# Single replacements in a helical minibinder against ferrous iron transport protein A

The target is the bacterial ferrous iron transport protein A, and the binder is a 93-residue helical minibinder.

Target sequence: MEGRVVLLNGDMVGVRLNDSSYSVFRMIDQLKQVPVEIGDSFIGSLSTTGPQLLLHCRTQQWVEVRIKLARSQIAAKTKRFIRSSTPRLAH

Starting binder sequence: MSAALAALKKVMAEMRRLAAEYAKKNKKLSNALKSGADVLEKRLKRDGGTVSETTVVQAESVLEVGIEFAGREKLKKLERLVEELRRRFAREQ

The two are predicted to dock like this:
Amino acid sequence: MEGRVVLLNGDMVGVRLNDSSYSVFRMIDQLKQVPVEIGDSFIGSLSTTGPQLLLHCRTQQWVEVRIKLARSQIAAKTKRFIRSSTPRLAH
Amino acid sequence: MSAALAALKKVMAEMRRLAAEYAKKNKKLSNALKSGADVLEKRLKRDGGTVSETTVVQAESVLEVGIEFAGREKLKKLERLVEELRRRFAREQ
């Protein structure tokens, strides 16, 4: 499954999926920050909440994440979820 | 060695074997499987040589991406090994 980055807030990433739904994940990779940008693609199990490993296509790096919101049909809910979540900063 | 650990080692070995096989034929698949196996090995070390549910989920994630790049038919053996890893892990809980 592929998701395209449409929203960013710190370590929180919102992606639009191929079925026009949205998922939100938090990046938890502490060893190296992957430089995520709007328009980037992630491949992996984007529709299952909890710990996942996603491939960041532009850098070809695996990113450990936690899927926080899976397959939301409502863009406003996705945007509000990202805004209300506290980002965790890199060391 | 636990049955889940033995199954995980077989998964990582098959990922690396496939990475070598596809190194010129499908570079995206090869790189994803090789680096995916490295991520699994690093998690195993971080977990003190014990297979966690997180590691099993990560193995399933690498398989999912491999299927995206190459189709299920080319990854049948890897898929069976990942399913066996899940079964062995579940039995040990």

Every structure and every binding effect described here is a computer prediction, not a laboratory measurement.

## V65Y

It is V65Y, on the binder's helix 3, that is being evaluated first, and the resulting binder is predicted to be about as tight as the running best, which remains the starting design. V65 packs on the target's I43, L55 and W62. Y65 keeps L55 and W62, gives up I43 and adds a hydrogen bond to the target's Q60. Nearby, the binder's S35 switches its hydrogen bond from W62 to Q61, K28 reaches Q60, V39 leaves L53 and V57 leaves Q52. A plausible reading is that the tyrosine's polar contact offsets some lost nonpolar packing.

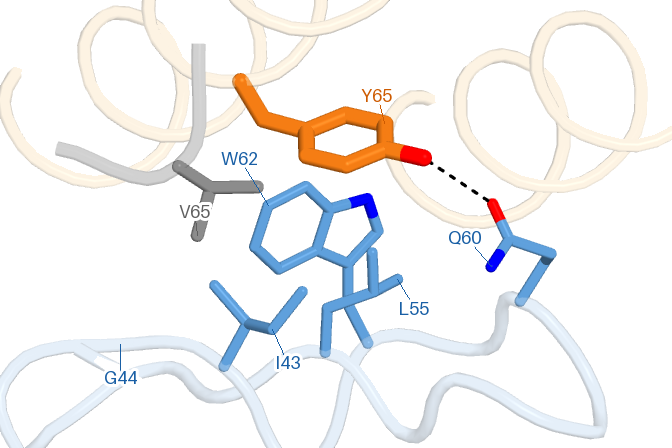
Close-up of V65Y, with the old side chain in gray, the new one in orange and the target's I43, G44, L55, Q60 and W62 in blue. Each close-up shows one of several predicted models, with close polar atoms joined by dashes; the text follows the consensus of the predictions, so the two can differ.

## R43N

For R43N, on helix 2, the outcome reads: binder likely on par with the running best. The starting design is kept. R43 forms a salt bridge with the target's E64, pairing a positive charge with a negative one. N43 has no charge to offer, but it still makes a hydrogen bond to the same glutamate. The likely lesson is that a polar partner for E64 can serve about as well as a charged one here.

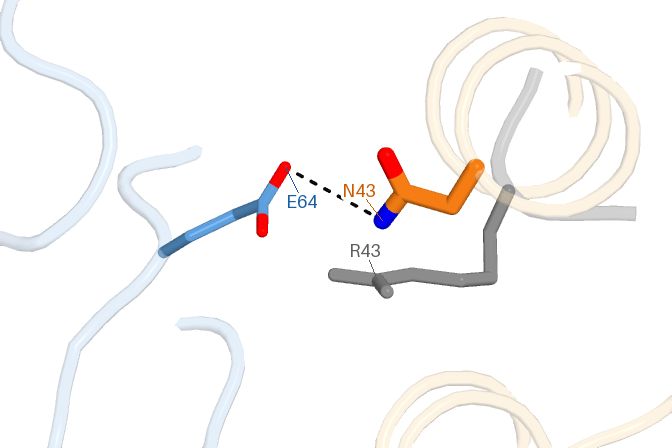
Close-up of R43N with the target's E64.

## G36E

The G36E variant of the binder is predicted to lose affinity, and by a wide margin, so the replacement is dropped. G36 lies on helix 2, where it only just touches the target's W62. With E36, the model no longer settles on a trustworthy arrangement of the two proteins, so there are no new contacts to interpret. Glycine has no side chain, and one inference is that there is little room beside the large tryptophan for a long, charged one.

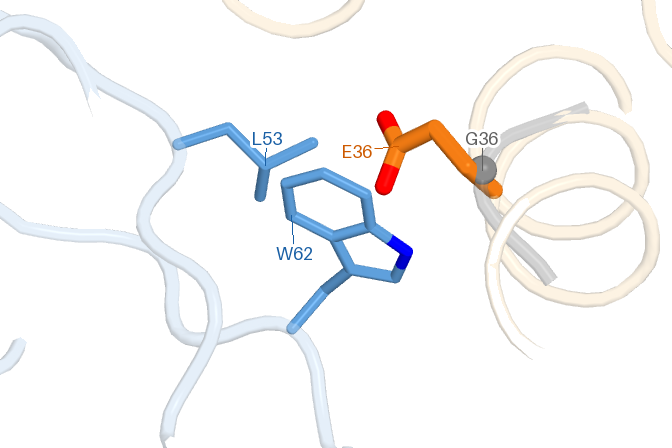
Close-up of G36E, with the variant laid onto the earlier design's pose and the target's L53 and W62 shown.

## S61N

It is S61N, on helix 3, that is being evaluated, and the resulting binder is predicted to be tighter than the running best. It becomes the new running best, and N61 is carried forward. S61 hydrogen-bonds to the target's Q52 and packs on L53. N61 keeps both contacts and adds hydrogen bonds from its side chain to S45 and to the backbone of L53. Elsewhere, the binder's Q58 gains a hydrogen bond to the target's E64, while V57 loses its packing on Q52. Asparagine's amide offers more hydrogen-bonding capacity than serine's hydroxyl, which probably helps against this polar patch.

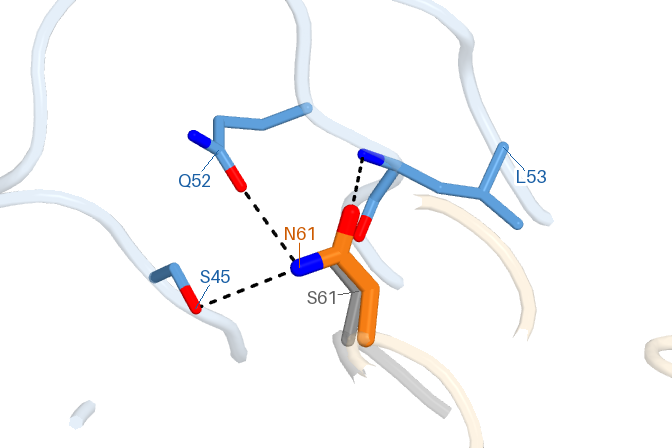
Close-up of S61N with the target's S45, Q52 and L53.

## E68R

For E68R, on helix 3, the outcome reads: binder likely on par with the running best. The replacement is not kept. The E68 side chain hydrogen-bonds to the backbone of the target's M1 and packs on I43. R68 still packs on I43, but exchanges the M1 contact for a salt bridge with the target's E2. Reversing the charge therefore swaps one polar contact for another, and the two may be worth roughly the same.

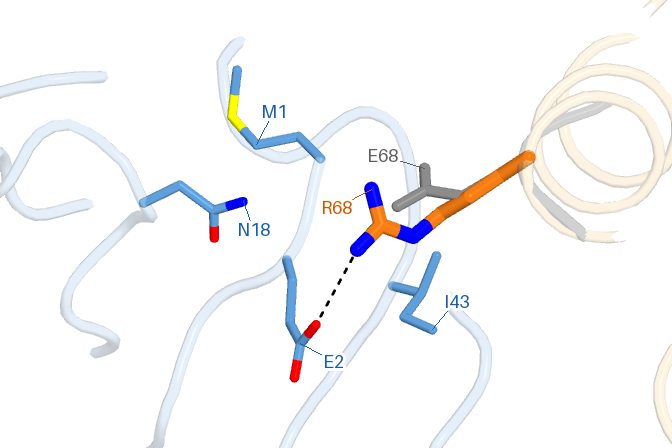
Close-up of E68R with the target's M1, E2, N18 and I43.

## A32S

The A32S variant of the binder is predicted to lose a great deal of affinity, so A32 stays. This helix 2 position touches the target's W62 through a hydrogen bond from the binder's own backbone, and S32 makes that same bond. The one listed loss is elsewhere: the binder's R46 no longer forms its salt bridge with the target's E64. The contacts hardly account for so large a drop. A tentative explanation is that serine's polar hydroxyl is poorly suited to a place beside a big aromatic ring.

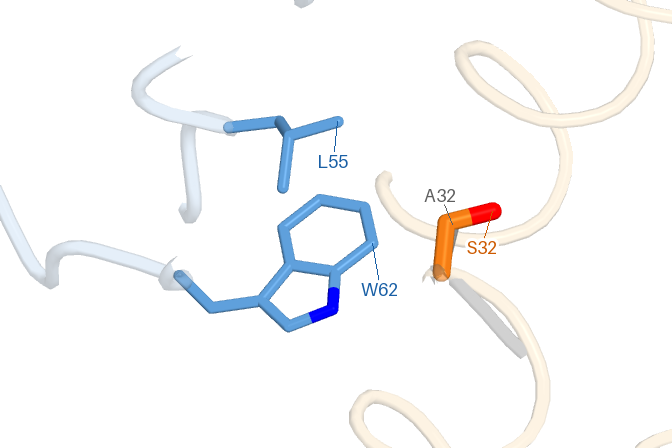
Close-up of A32S with the target's L55 and W62.

## V62L

It is V62L, on helix 3, that is being evaluated, and the resulting binder is predicted to be much looser than the running best. V62 is retained. The valine packs on the target's W62; the leucine does too, and also reaches L53. The salt bridge between the binder's R46 and the target's E64 disappears. On paper the local packing grows, so the contact list alone does not explain the result. The extra bulk may fit badly in a tightly packed spot.

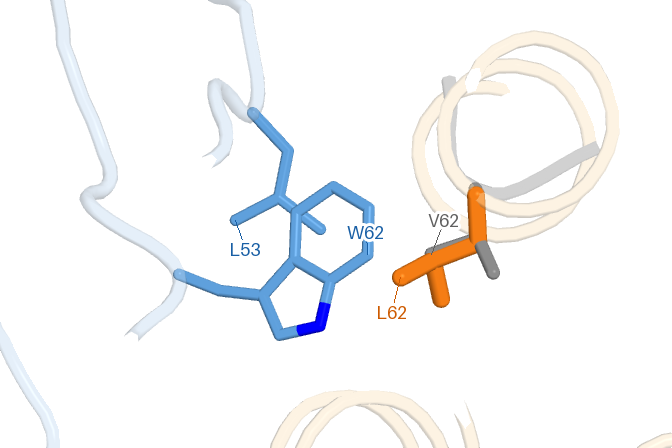
Close-up of V62L with the target's L53 and W62.

## V39M

For V39M, on helix 2, the outcome reads: binder likely looser than the running best. The replacement is set aside. V39 packs on both L53 and W62 of the target, whereas M39 holds on to W62 alone. The hydrogen bond from the binder's Q58 to the target's E64 is lost as well. Methionine is nonpolar like valine, but longer and more flexible, and it probably fills this space less neatly.

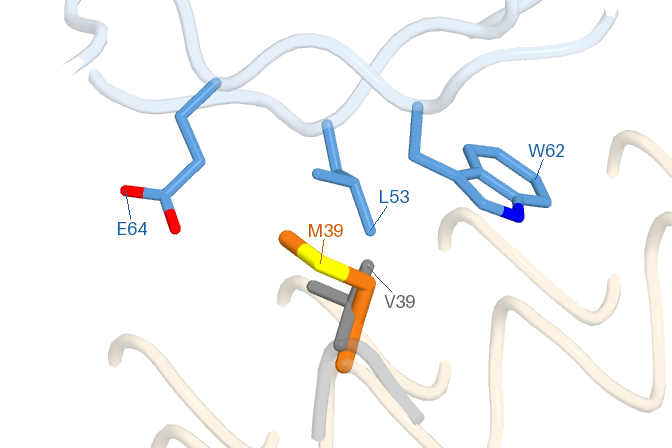
Close-up of V39M with the target's L53, W62 and E64.

## G36M

The G36M variant of the binder is predicted to lose affinity heavily, so the glycine remains. As with G36E, the model gives no dependable placement of the binder, and the slight contact between G36 and the target's W62 has no readable successor. Methionine carries no charge, so charge alone cannot explain the trouble at this position. Size is the simpler inference: both replacements put a long side chain where glycine has none.

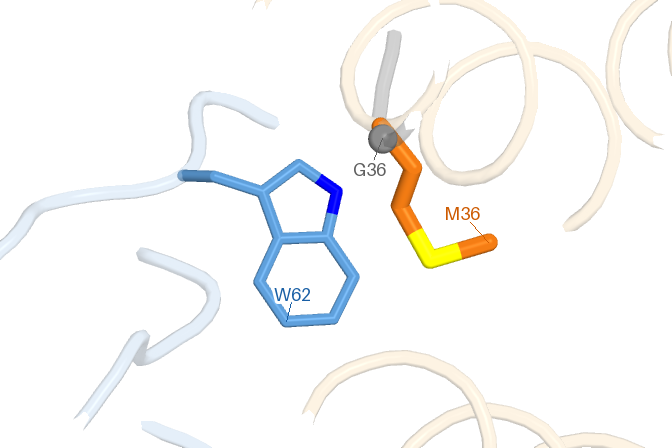
Close-up of G36M with the target's W62.

## E64Q

It is E64Q, in the binder's own helix 3, that is being evaluated, and the resulting binder is predicted to be about as tight as the running best, which is unchanged. The binder's E64 hydrogen-bonds to the target's S45. Q64, similar in size but uncharged, makes no lasting contact with the target. Since losing that bond costs nothing noticeable in the prediction, it probably contributes little.

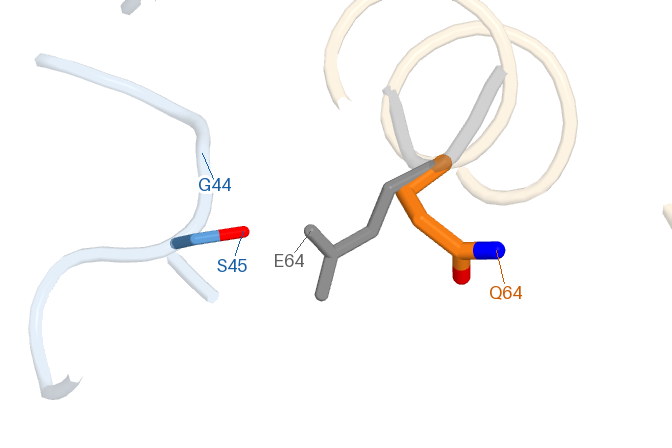
Close-up of E64Q with the target's G44 and S45.

## E68F

For E68F, on helix 3, the outcome reads: binder likely tighter than the running best. This variant takes over as the running best, so F68 now joins N61. The glutamate's hydrogen bond to the backbone of the target's M1 goes, while packing on I43 stays and packing on E2 is added. The binder's R46 also loses its salt bridge with the target's E64. The probable gain is nonpolar: a broad aromatic ring suits I43 better than a charged side chain does.

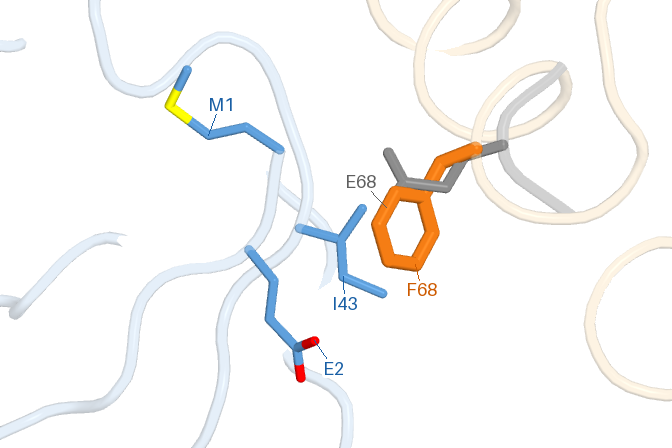
Close-up of E68F with the target's M1, E2 and I43.

## V65T

The V65T variant of the binder is predicted to lose affinity, and V65 is kept. T65 still packs on the target's L55 and W62 but lets go of I43, and the binder's F68 no longer packs on E2. Threonine is close to valine in size, so the likely problem is polarity: it places a hydroxyl against a largely nonpolar surface without making a new hydrogen bond to the target.

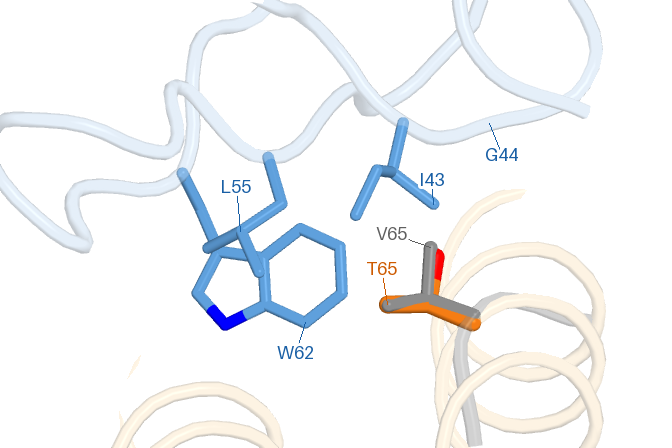
Close-up of V65T with the target's I43, G44, L55 and W62.

## F69M

It is F69M, on helix 3, that is being evaluated, and the resulting binder is predicted to be about as tight as the running best, which keeps its phenylalanine. F69 packs on the target's I43 and L55. M69 loses I43 and has only a glancing contact with L55. With so much local packing gone and so little change in the prediction, F69 seems to matter less than its contacts suggest.

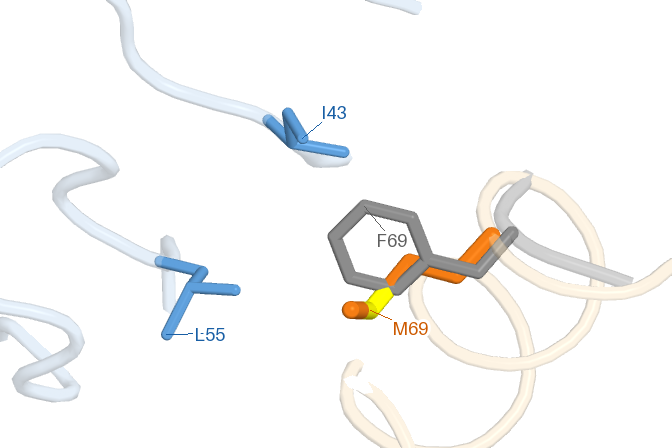
Close-up of F69M with the target's I43 and L55.

## V65I

For V65I, the outcome reads: binder likely much looser than the running best. The valine stays. I65 keeps the packing on the target's I43, L55 and W62 and adds G44, while the binder's E64 regains a hydrogen bond to S45. Only the packing of F68 on E2 is lost. These contacts do not explain the size of the drop. The added carbon may crowd the site, but bulk cannot be the whole story, because the larger tyrosine was tolerated here in the earlier background.

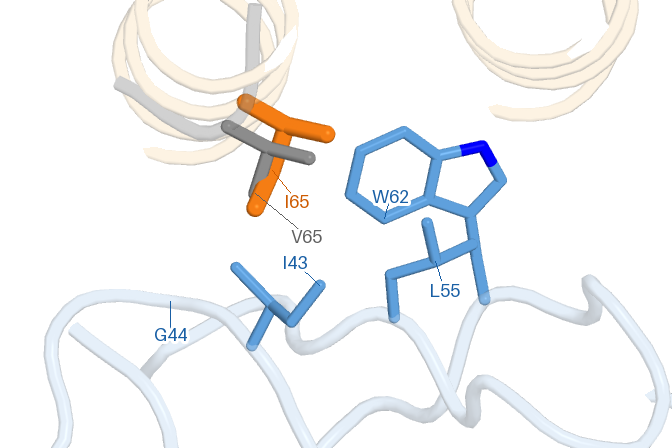
Close-up of V65I with the target's I43, G44, L55 and W62.

## N61Q

The N61Q variant of the binder is predicted to lose much of its affinity, so N61 is retained. In the running best, N61 hydrogen-bonds to the target's Q52 and, through its side chain, to the backbone of L53, and it packs on L53. Q61 keeps all of that and also packs on Q52. The contact list therefore offers no explanation. Glutamine has the same amide on a side chain one carbon longer, so a poorer fit is the likeliest guess.

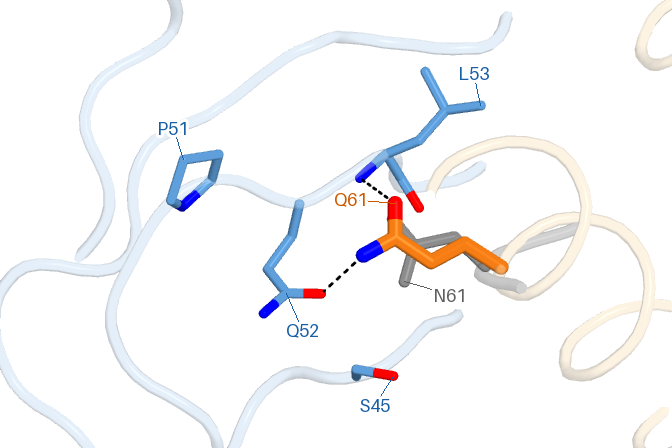
Close-up of N61Q with the target's S45, P51, Q52 and L53.

## N61M

It is N61M that is being evaluated, and the resulting binder is predicted to be far looser than the running best, so the asparagine stays again. M61 packs on the target's Q52 and L53 but makes neither of N61's hydrogen bonds. The binder's N31 gains packing on Q60, and F68 loses E2. Missing hydrogen bonds may contribute, although N61Q kept them and also fared badly. Both side chains are longer than asparagine, so length remains a suspect.

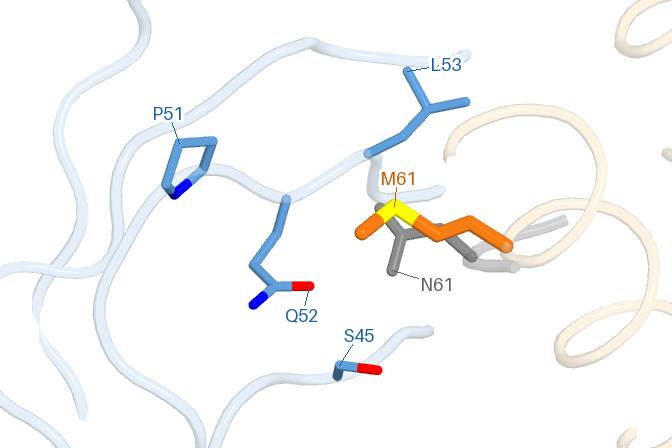
Close-up of N61M with the target's S45, P51, Q52 and L53.

## R46N

For R46N, on helix 2, the outcome reads: binder likely on par with the running best, which is left as it is. R46 has had no lasting contact with the target since F68 came in, and N46 has none either. Exchanging a long, charged side chain for a short, neutral one changes little, presumably because neither takes a steady part in the interface.

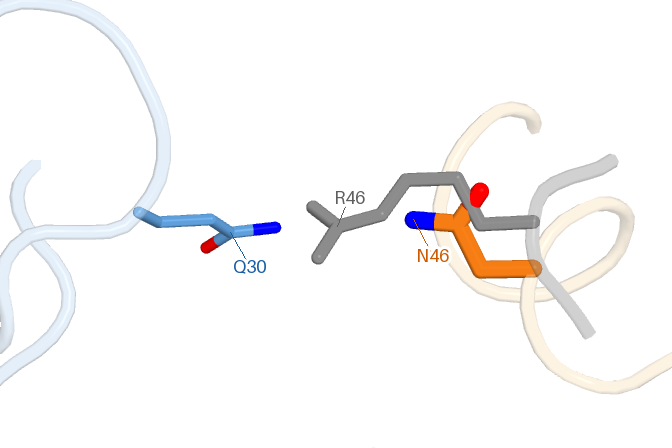
Close-up of R46N with the target's Q30.

## A32L

The A32L variant of the binder is predicted to keep its affinity, neither gaining nor losing noticeably, and A32 is retained. The hydrogen bond from the binder's backbone to the target's W62 survives, and the leucine adds packing on that tryptophan. Against this, F68 loses its packing on E2. A nonpolar side chain appears acceptable beside W62, even a larger one, which fits the idea that serine's polarity was the difficulty.

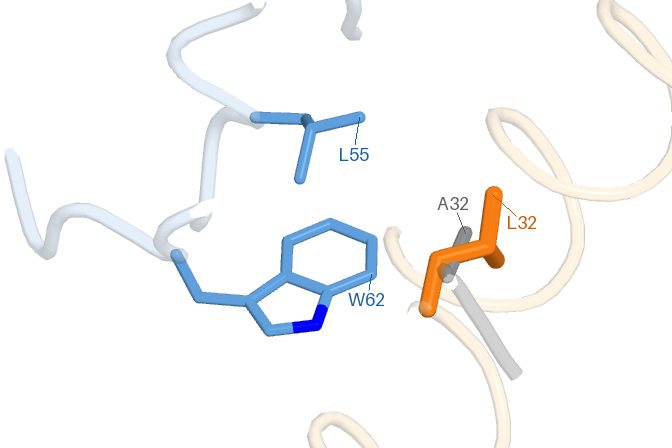
Close-up of A32L with the target's L55 and W62.

## The overall best design

The overall best is the starting design with S61N and E68F together, and it is predicted to bind far more tightly than the start.

Final binder sequence: MSAALAALKKVMAEMRRLAAEYAKKNKKLSNALKSGADVLEKRLKRDGGTVSETTVVQAENVLEVGIFFAGREKLKKLERLVEELRRRFAREQ

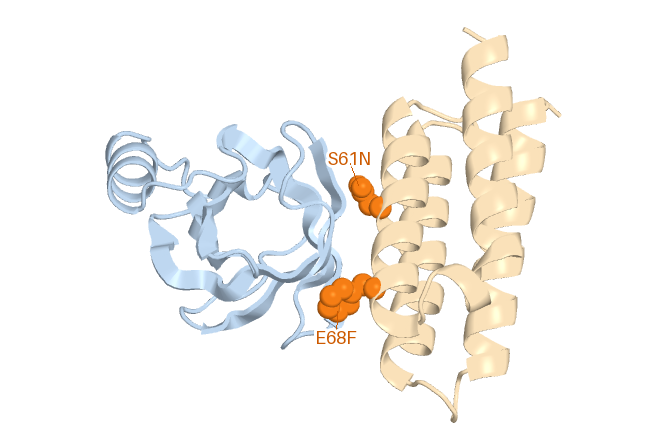
The whole final complex, with the target in pale blue, the binder in pale orange and the side chains that differ from the start as orange spheres.

## What this target wants from a binder

The predictions favor a binder that lays compact, nonpolar side chains from two helices against the target's I43, L53, L55 and W62. V39, V62 and V65 do this work, and valine is the best choice tried at each. At 65, tyrosine was tolerated in the starting design, but threonine and isoleucine both hurt later on, so neither polarity nor size alone accounts for that position.

Next to W62, the predictions favor leaving G36 bare, since both long side chains tried there fared very badly. At A32, a small or larger nonpolar residue is accepted, while serine is best avoided.

At 61, they favor asparagine, which is short and able to hydrogen-bond with Q52 and the backbone of L53. Serine was weaker, and the longer glutamine and methionine were much worse. At 68, an aromatic ring over I43 and E2 is favored over either charge.

The target's E64 is well served by a polar or positive partner at 43, with arginine and asparagine about equal. The binder's own E64, F69 and R46 look more forgiving, at least for the single replacement tried at each, which makes them reasonable places to change for other reasons. A longer contact list is a poor guide by itself: V62L, V65I and N61Q all kept or extended their local contacts and were still predicted to bind much less tightly.